A tryptophan on a loop, directly after a tyrosine and an arginine, is the most distinctive residue of this site on a bacterial DUF488 domain-containing protein. The binder is a nanobody (VHH). All structures and outcomes here are computed, and none is an experimental measurement.

Target: MITTSYYAQEKKIKNPVAISQQKYRWGTKSREYKKLAPPMYLVDYWKKGSITVEQYTEEYYRVVLSKLNPQEVLDEIIRIFGDDATLLCFEKAGEFCHRRLVAEWIEKGTGVEVPELQF

Starting nanobody: QVQLVESGGGLVQPGGSLRLSCVASGFTISSYSDVYMGWFRQAPGKEREGLSLIDLYDPSDTSYSDSVKGRFTISRDNAKNTVYLQMNSLKPEDTAVYYCVAGLIYRGTYDYYWGQGTQVTVSS

A model of the two together, with the target as the first chain:
């Protein structure tokens, strides 16, 4: 089952796959799937607090998700990384992060659940 | 503004020990989703080499490069905003400028900060 989580849990995750532009830290074991990474200008806007959750969501869909097919992305992730891949970004559980936008997009497009991994 | 200040470098004989300190200022740990601190080094004519990291939220979360594992130990004292690198069994190839680093995680980014460096020389 494909899941989502965040980098602070990386050492507890069997199969970590990063979907961010920046590397988590020196020595990370996460593999990368950058097709889902937000562009750096969007990351910068979000960091500065200059856009809302709604504005971020609209832009992320426009520049990343609208160019992709959710079934093809799901199939590719499983093929490359395995069916136990956990998609990681920086924000803790309960904070806004594109990993939950990806999860919702896959669920709506394929019917396959992509839950946040519980610890 | 984030500042990192290293101390404890110097000249030491092979087989000796040194303890480096890095005092951090200009940020509040609790304002970030996660904070890592650690050490890099750069010998003349070589690229910077990562040595060790420690998580300020979870001090059991440490990393070491193979070149120093078993000889160097990282630790932290959050009350003093300080991390330490205990360097034992020093060798001439450990001669380098040692840099403190901090990684601050906030709103989808990992901001990296560097100290000015402290020279460590291992020589007879």
């Amino acid at each position: 089952m494909i899941t989502t989580s965040y980098y602070a849990q990386e050492k507890k995750i069997k199969n970590p796959v990063a979907i961010s532009q920046q590397k988590y830290r020196w020595g990370t074991k996460s593999r990368e799937y950058k097709k889902l990474a937000p562009p750096m200008y969007l990351v910068d806007y979000w960091k500065k607090g200059s856009i809302t959750v709604e504005q971020y969501t609209e832009e992320y869909y426009r520049v990343v998700l609208s160019k992709l097919n959710p079934q093809e992305v799901l199939d590719e992730i499983i093929r490359i990384f395995g069916d136990d891949a956990t998609l990681l970004c920086f924000e803790k559980a309960g904070e806004f992060c594109h990993r939950r936008l990806v999860a919702e997009w896959i669920e709506k497009g394929t019917g396959v659940e992509v839950p946040e991994l519980q610890f | 503004q984030v500042q990192l200040v290293e101390s404890g470098g110097g000249l030491v004989q092979p087989g000796g020990s040194l303890r480096l300190s890095c005092v951090a200022s200009g940020f509040t740990i609790s304002s970030y989703s996660d904070v890592y601190m650690g050490w890099f080094r750069q010998a003349p004519g070589k690229e910077r080499e990562g040595l060790s990291l420690i998580d300020l939220y979870d001090p059991s979360d440490t990393s070491y490069s193979d070149s120093v594992k078993g000889r160097f130990t990282i630790s932290r004292d959050n009350a003093k905003n300080t991390v330490y690198l205990q360097m034992n069994s020093l060798k001439p190839e450990d001669t380098a400028v040692y840099y403190c680093v901090a990684g601050l995680i906030y709103r989808g980014t990992y901001d990296y900060y560097w100290g000015q460096g402290t020279q460590v020389t291992v020589s007879s």

Numbering runs sequentially along each chain, with no antibody scheme. In the starting model, binder Tyr36, Phe40, Leu53 and Tyr110 gather around target Tyr24, Arg25 and Trp26, while binder Asp61 and Asp111 form salt bridges with target Arg25 and Lys47, respectively. Each mutant is built on and compared with the working design, meaning the best so far.

Y36G in CDR1 with G108A in CDR3 underperforms in silico. Binder Tyr36 had hydrogen-bonded to target Tyr24 and rested against it and Arg25, while the backbone of binder Gly108 bonded to target Glu91. The mutant cannot be placed reliably, but losing the ring is a plausible cost.

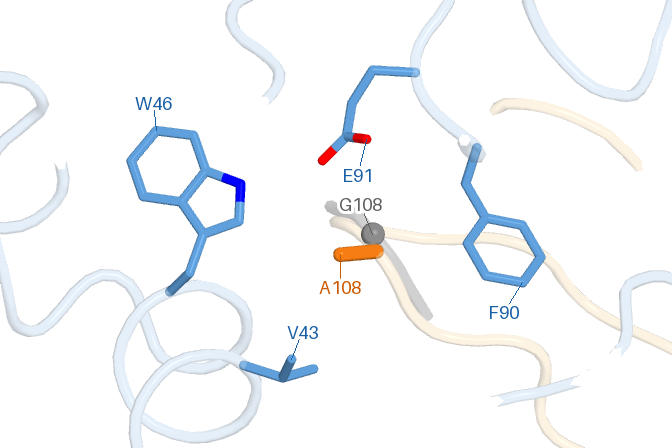
G108A near target Val43 and Glu91, with the old residue in gray, the new in orange and target residues in blue. Throughout, dashed lines are the polar contacts of just the one model drawn; a bond that most other predictions lack is treated as absent in the text.

Y36F with G108A comes out far ahead in the prediction and becomes the working design. Binder Phe36 keeps contact with target Arg25 without the old hydrogen bond, and binder Ala108 retains the backbone bond to target Glu91. This mutant differs from the previous one only at position 36, so phenylalanine is preferred to glycine there. The gain over the start could come from either change.

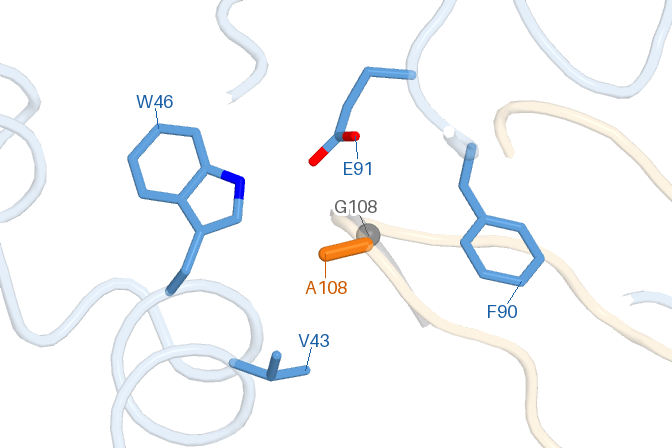
G108A beside target Val43, Trp46, Phe90 and Glu91.

Y110L in CDR3 is predicted to improve binding and is kept. Leucine gives up a hydrogen bond to the backbone of target Lys23, but preserves the backbone bond to target Gln22 and the packing against Tyr24 and Phe90. Binder Val101 and Tyr112 now reach target Trp26, suggesting that the smaller hydrophobic residue lets CDR3 settle differently.

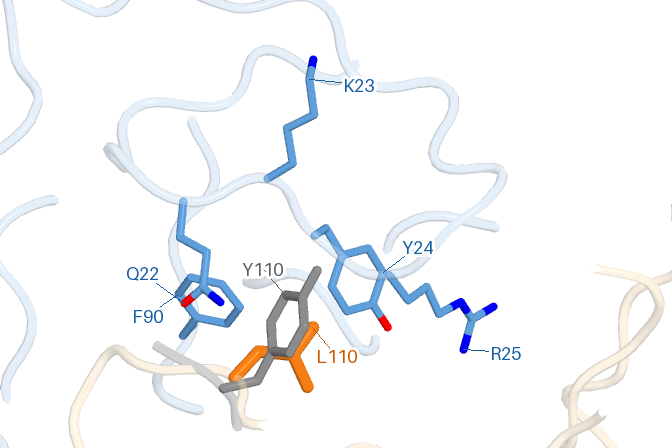
Y110L among target Gln22, Lys23, Tyr24 and Phe90.

The calculation strongly disfavors D61W in CDR2. In the working design the aspartate forms salt bridges with target Lys11 and Arg25. Tryptophan touches both but cannot complement their positive charge, which probably explains the loss.

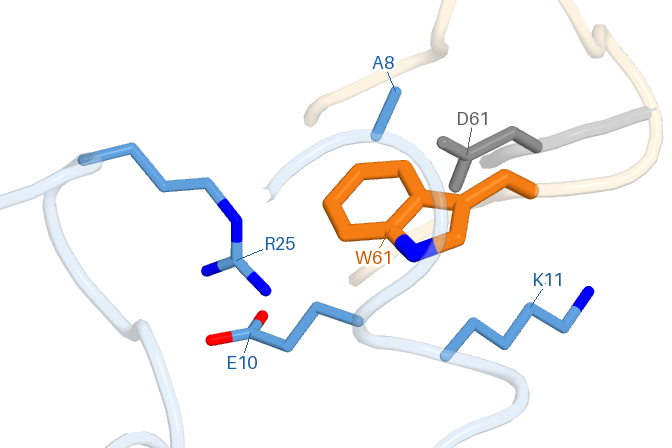
D61W next to target Lys11 and Arg25.

S33V with F36S, both in CDR1, comes out behind in the prediction. Binder residue 33 trades its backbone hydrogen bond to target Lys92 for packing, while residue 36 trades packing on target Arg25 for a hydrogen bond. Either exchange could be responsible.

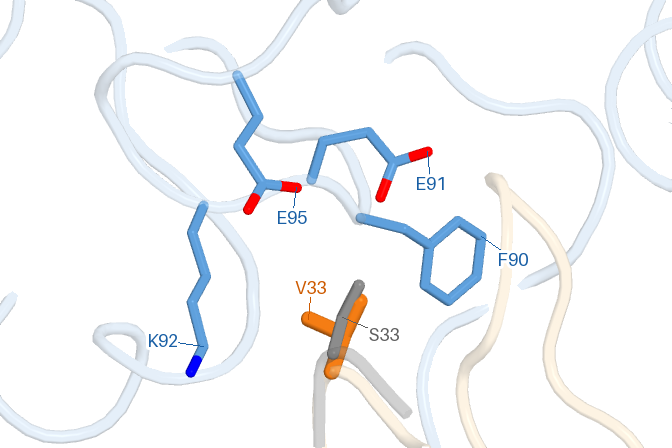
S33V near target Glu91, Lys92 and Glu95.

Combining S33E, S60I and R107L, one in each CDR, is predicted to destabilize the complex severely. The original residues made hydrogen bonds to target Lys92, Lys11 and Trp46, respectively. With no dependable model of the mutant complex, the cause stays open.

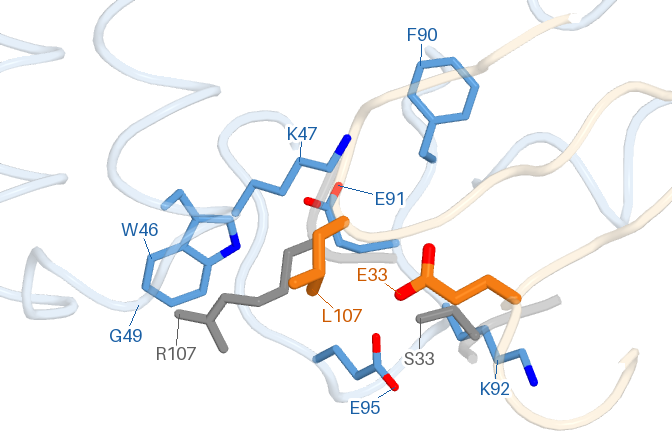
R107L and S33E with target Trp46, Lys47, Lys92 and Glu95.

D111S in CDR3 is about level in the prediction, so the working design keeps its aspartate. The salt bridge to target Lys47 disappears and serine only grazes that lysine. Salt bridges can be worth little when water competes for both charges, which may be the case here.

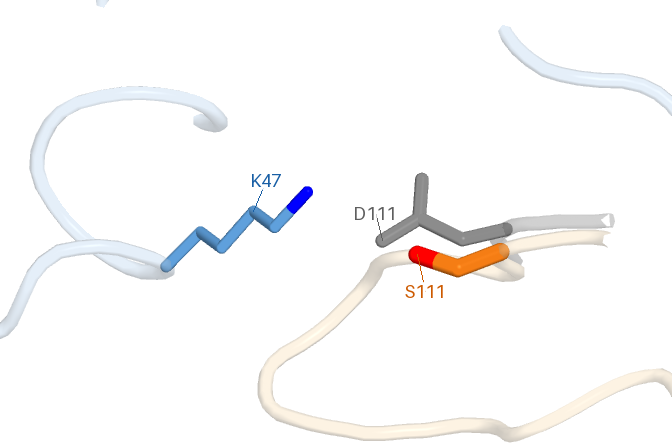
D111S opposite target Lys47.

The mutant with L53V and Y57N in CDR2 and R107K in CDR3 outperforms the working design in silico, and all three changes carry forward. Binder Val53 still sits against target Arg25 and Trp26, and binder Asn57 gives up a marginal contact with target Lys92. Binder Lys107 lies along target Trp46 and Lys47 without arginine's hydrogen bond to the Trp46 backbone. Elsewhere, binder Ser52 gains a backbone bond to target Trp26, and binder Asp34 meets target Ala8. The fit may be closer, but no single change can be credited.

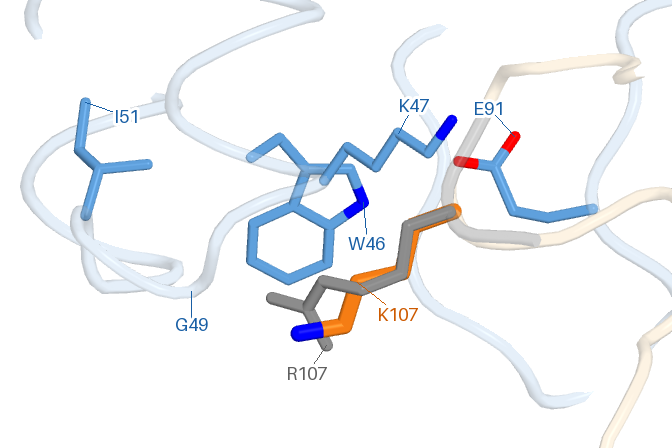
R107K alongside target Trp46, Lys47 and Gly49.

Together, F36Q, A108K and D111Q are predicted to impair binding sharply. By now binder Phe36 touches target Tyr24, Arg25 and Trp26, binder Ala108 fits against target Val43, and binder Asp111 still pairs with target Lys47. The mutant has no trustworthy placement. Since serine was tolerated at 111, the lost ring and the long lysine are the likelier causes.

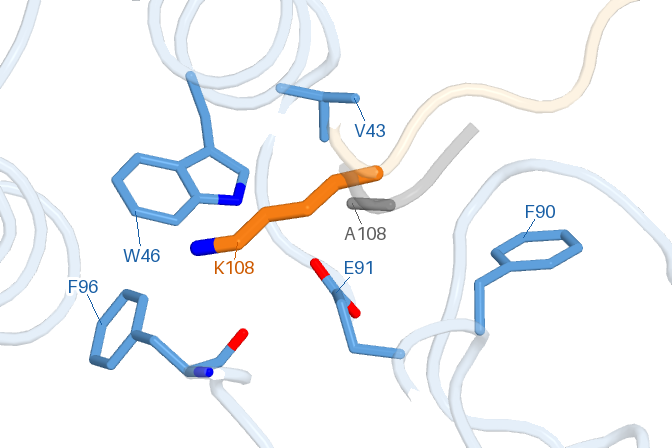
A108K laid onto the earlier design's pose, near target Val43, Trp46 and Glu91.

F36Y, V53L and L110Y, which restore three starting residues, fall far behind in the prediction. In the working design all three positions touch the target's Tyr24 to Trp26 stretch. Each replacement is larger, so crowding is possible, but the new contacts cannot be modelled with confidence.

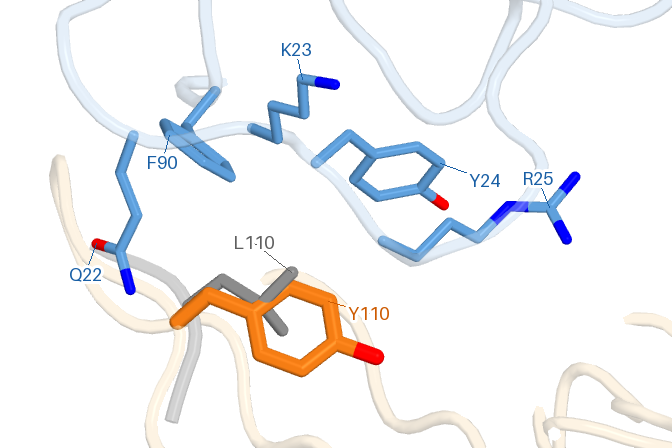
L110Y beside target Gln22, Tyr24, Arg25 and Phe90.

S33M, F36Q and G38Y, all in CDR1, are heavily disfavored by the calculation. Binder Met33 exchanges serine's hydrogen bond to target Glu95 for contacts with Glu91 and Lys92. Binder Gln36 hydrogen-bonds to target Tyr24 but leaves Arg25 and Trp26. Binder Tyr38 now presses on those two, where glycine had scarcely reached the tryptophan. It may displace better partners, as binder Ser52 and Val101 both lose their hold on target Trp26.

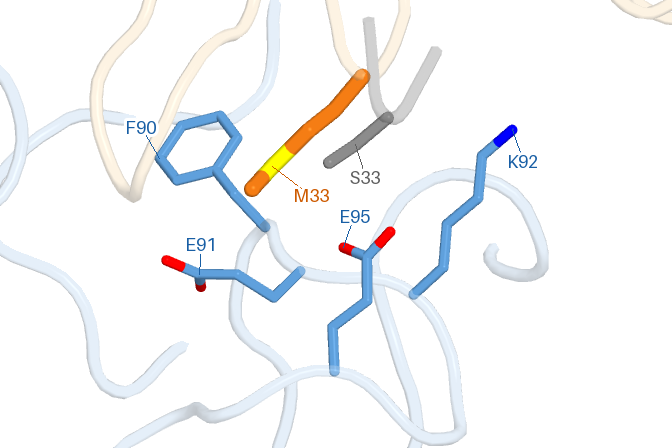
S33M near target Glu91, Lys92 and Glu95.

D34W with G38Y underperforms by a wide margin in silico. Binder Asp34 had rested on target Ala8, with binder Gly38 at the edge of target Trp26. Two large rings may not fit in this part of CDR1, though the mutant's position is too uncertain to confirm that.

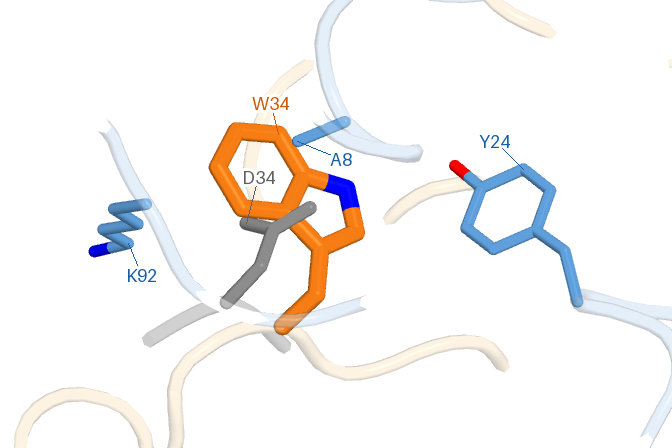
D34W with target Ala8, Tyr24 and Lys92.

Y112D in CDR3 is predicted to destabilize the complex greatly. The tyrosine had leaned on target Trp26, whereas aspartate hydrogen-bonds to it and forms a salt bridge with target Arg25. Meanwhile binder Phe36 loses target Arg25 and binder Phe40 loses target Trp26. The new polar contacts apparently cannot replace what tyrosine provides.

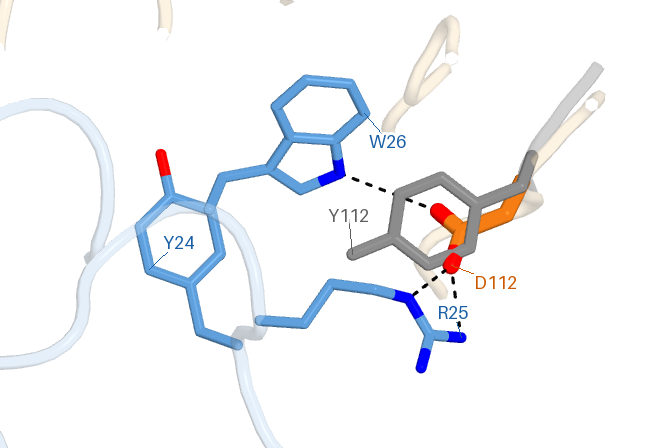
Y112D facing target Tyr24, Arg25 and Trp26.

S33M, A108N and T109E together come out far behind in the prediction. Binder Met33 again loses the bond to target Glu95. Binder Asn108 keeps the backbone bond to target Glu91 but loses alanine's contact with target Val43. Binder Glu109 adds a salt bridge to target Lys47, which threonine simply touched, yet that does not rescue the combination.

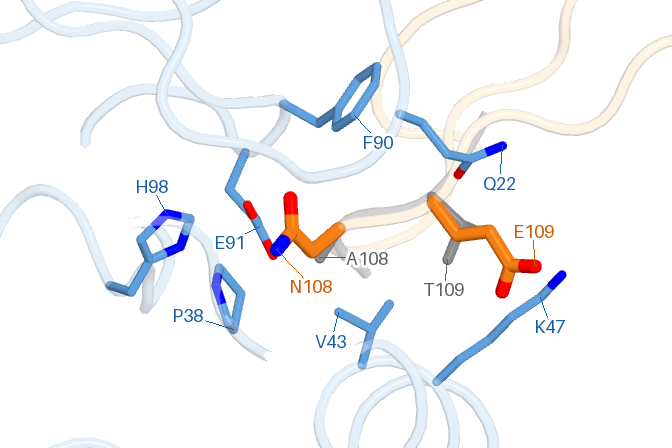
A108N and T109E near target Val43, Lys47 and Glu91.

Y112F is strongly disfavored by the calculation. Phenylalanine still lies against target Trp26 and also touches Arg25. Only a hydroxyl is removed, and the contacts do not explain so large an effect.

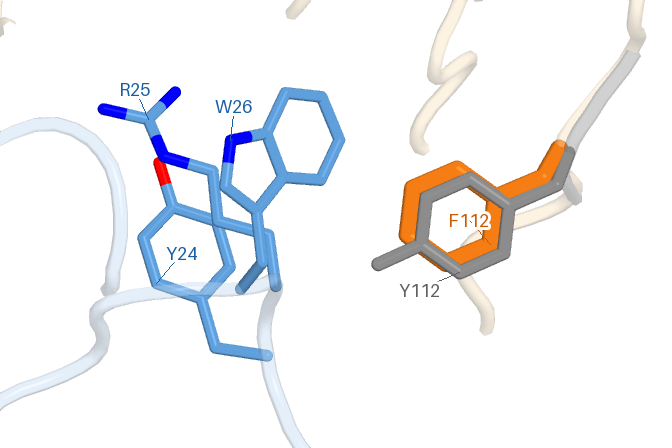
Y112F beside target Tyr24, Arg25 and Trp26.

V53F is predicted to impair binding. The ring contacts target Arg25 and Trp26 as valine did, but binder Phe36 loses target Tyr24, binder Ser52 loses its bond to target Trp26, and binder Asp61 loses its salt bridge with target Arg25. The extra bulk seems to push neighboring contacts apart.

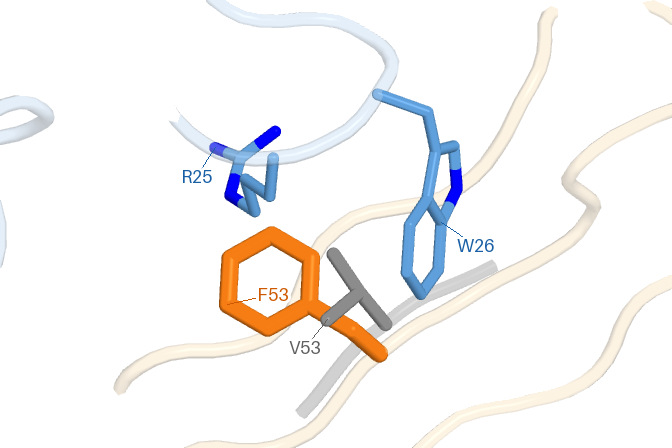
V53F against target Arg25 and Trp26.

The best design overall carries Y36F, L53V, Y57N, R107K, G108A and Y110L. It far outperforms the start in silico, and its interface is modelled with confidence.

Final nanobody: QVQLVESGGGLVQPGGSLRLSCVASGFTISSYSDVFMGWFRQAPGKEREGLSVIDLNDPSDTSYSDSVKGRFTISRDNAKNTVYLQMNSLKPEDTAVYYCVAGLIYKATLDYYWGQGTQVTVSS

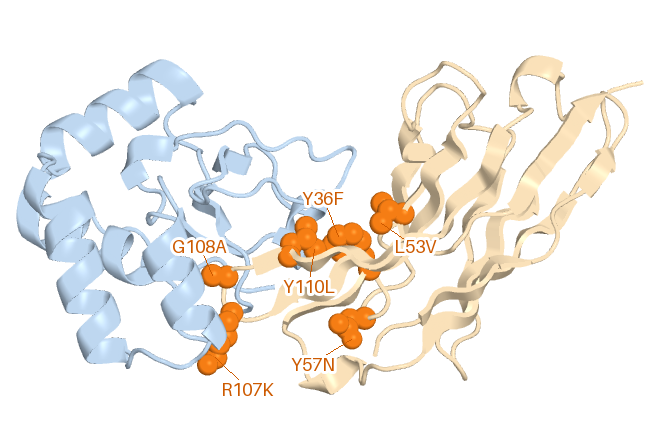
The whole final complex, with the target pale blue, the binder pale orange and side chains that differ from the start as orange spheres.

What the predictions favor against this target is a close, mostly hydrophobic fit around its Tyr24, Arg25 and Trp26. On the binder, that means phenylalanine at 36, a compact valine at 53, leucine at 110 and specifically tyrosine at 112, supported by Phe40 and Val101. They also favor aspartate at binder position 61, facing target Lys11 and Arg25. At the target's Val43 to Lys47 helix, the best design uses a small alanine at 108 and a long lysine at 107, although neither was tested alone, and the salt bridge from binder Asp111 appears optional.

The predictions argue against large rings at binder positions 53 and 61 and against aspartate or phenylalanine at 112. Less firmly, since the changes came in groups, they disfavor bulk at 34, 38 and 108, replacing Ser33, and removing the ring at 36. In these models, an added hydrogen bond or salt bridge is a poor bargain when existing packing is lost with it.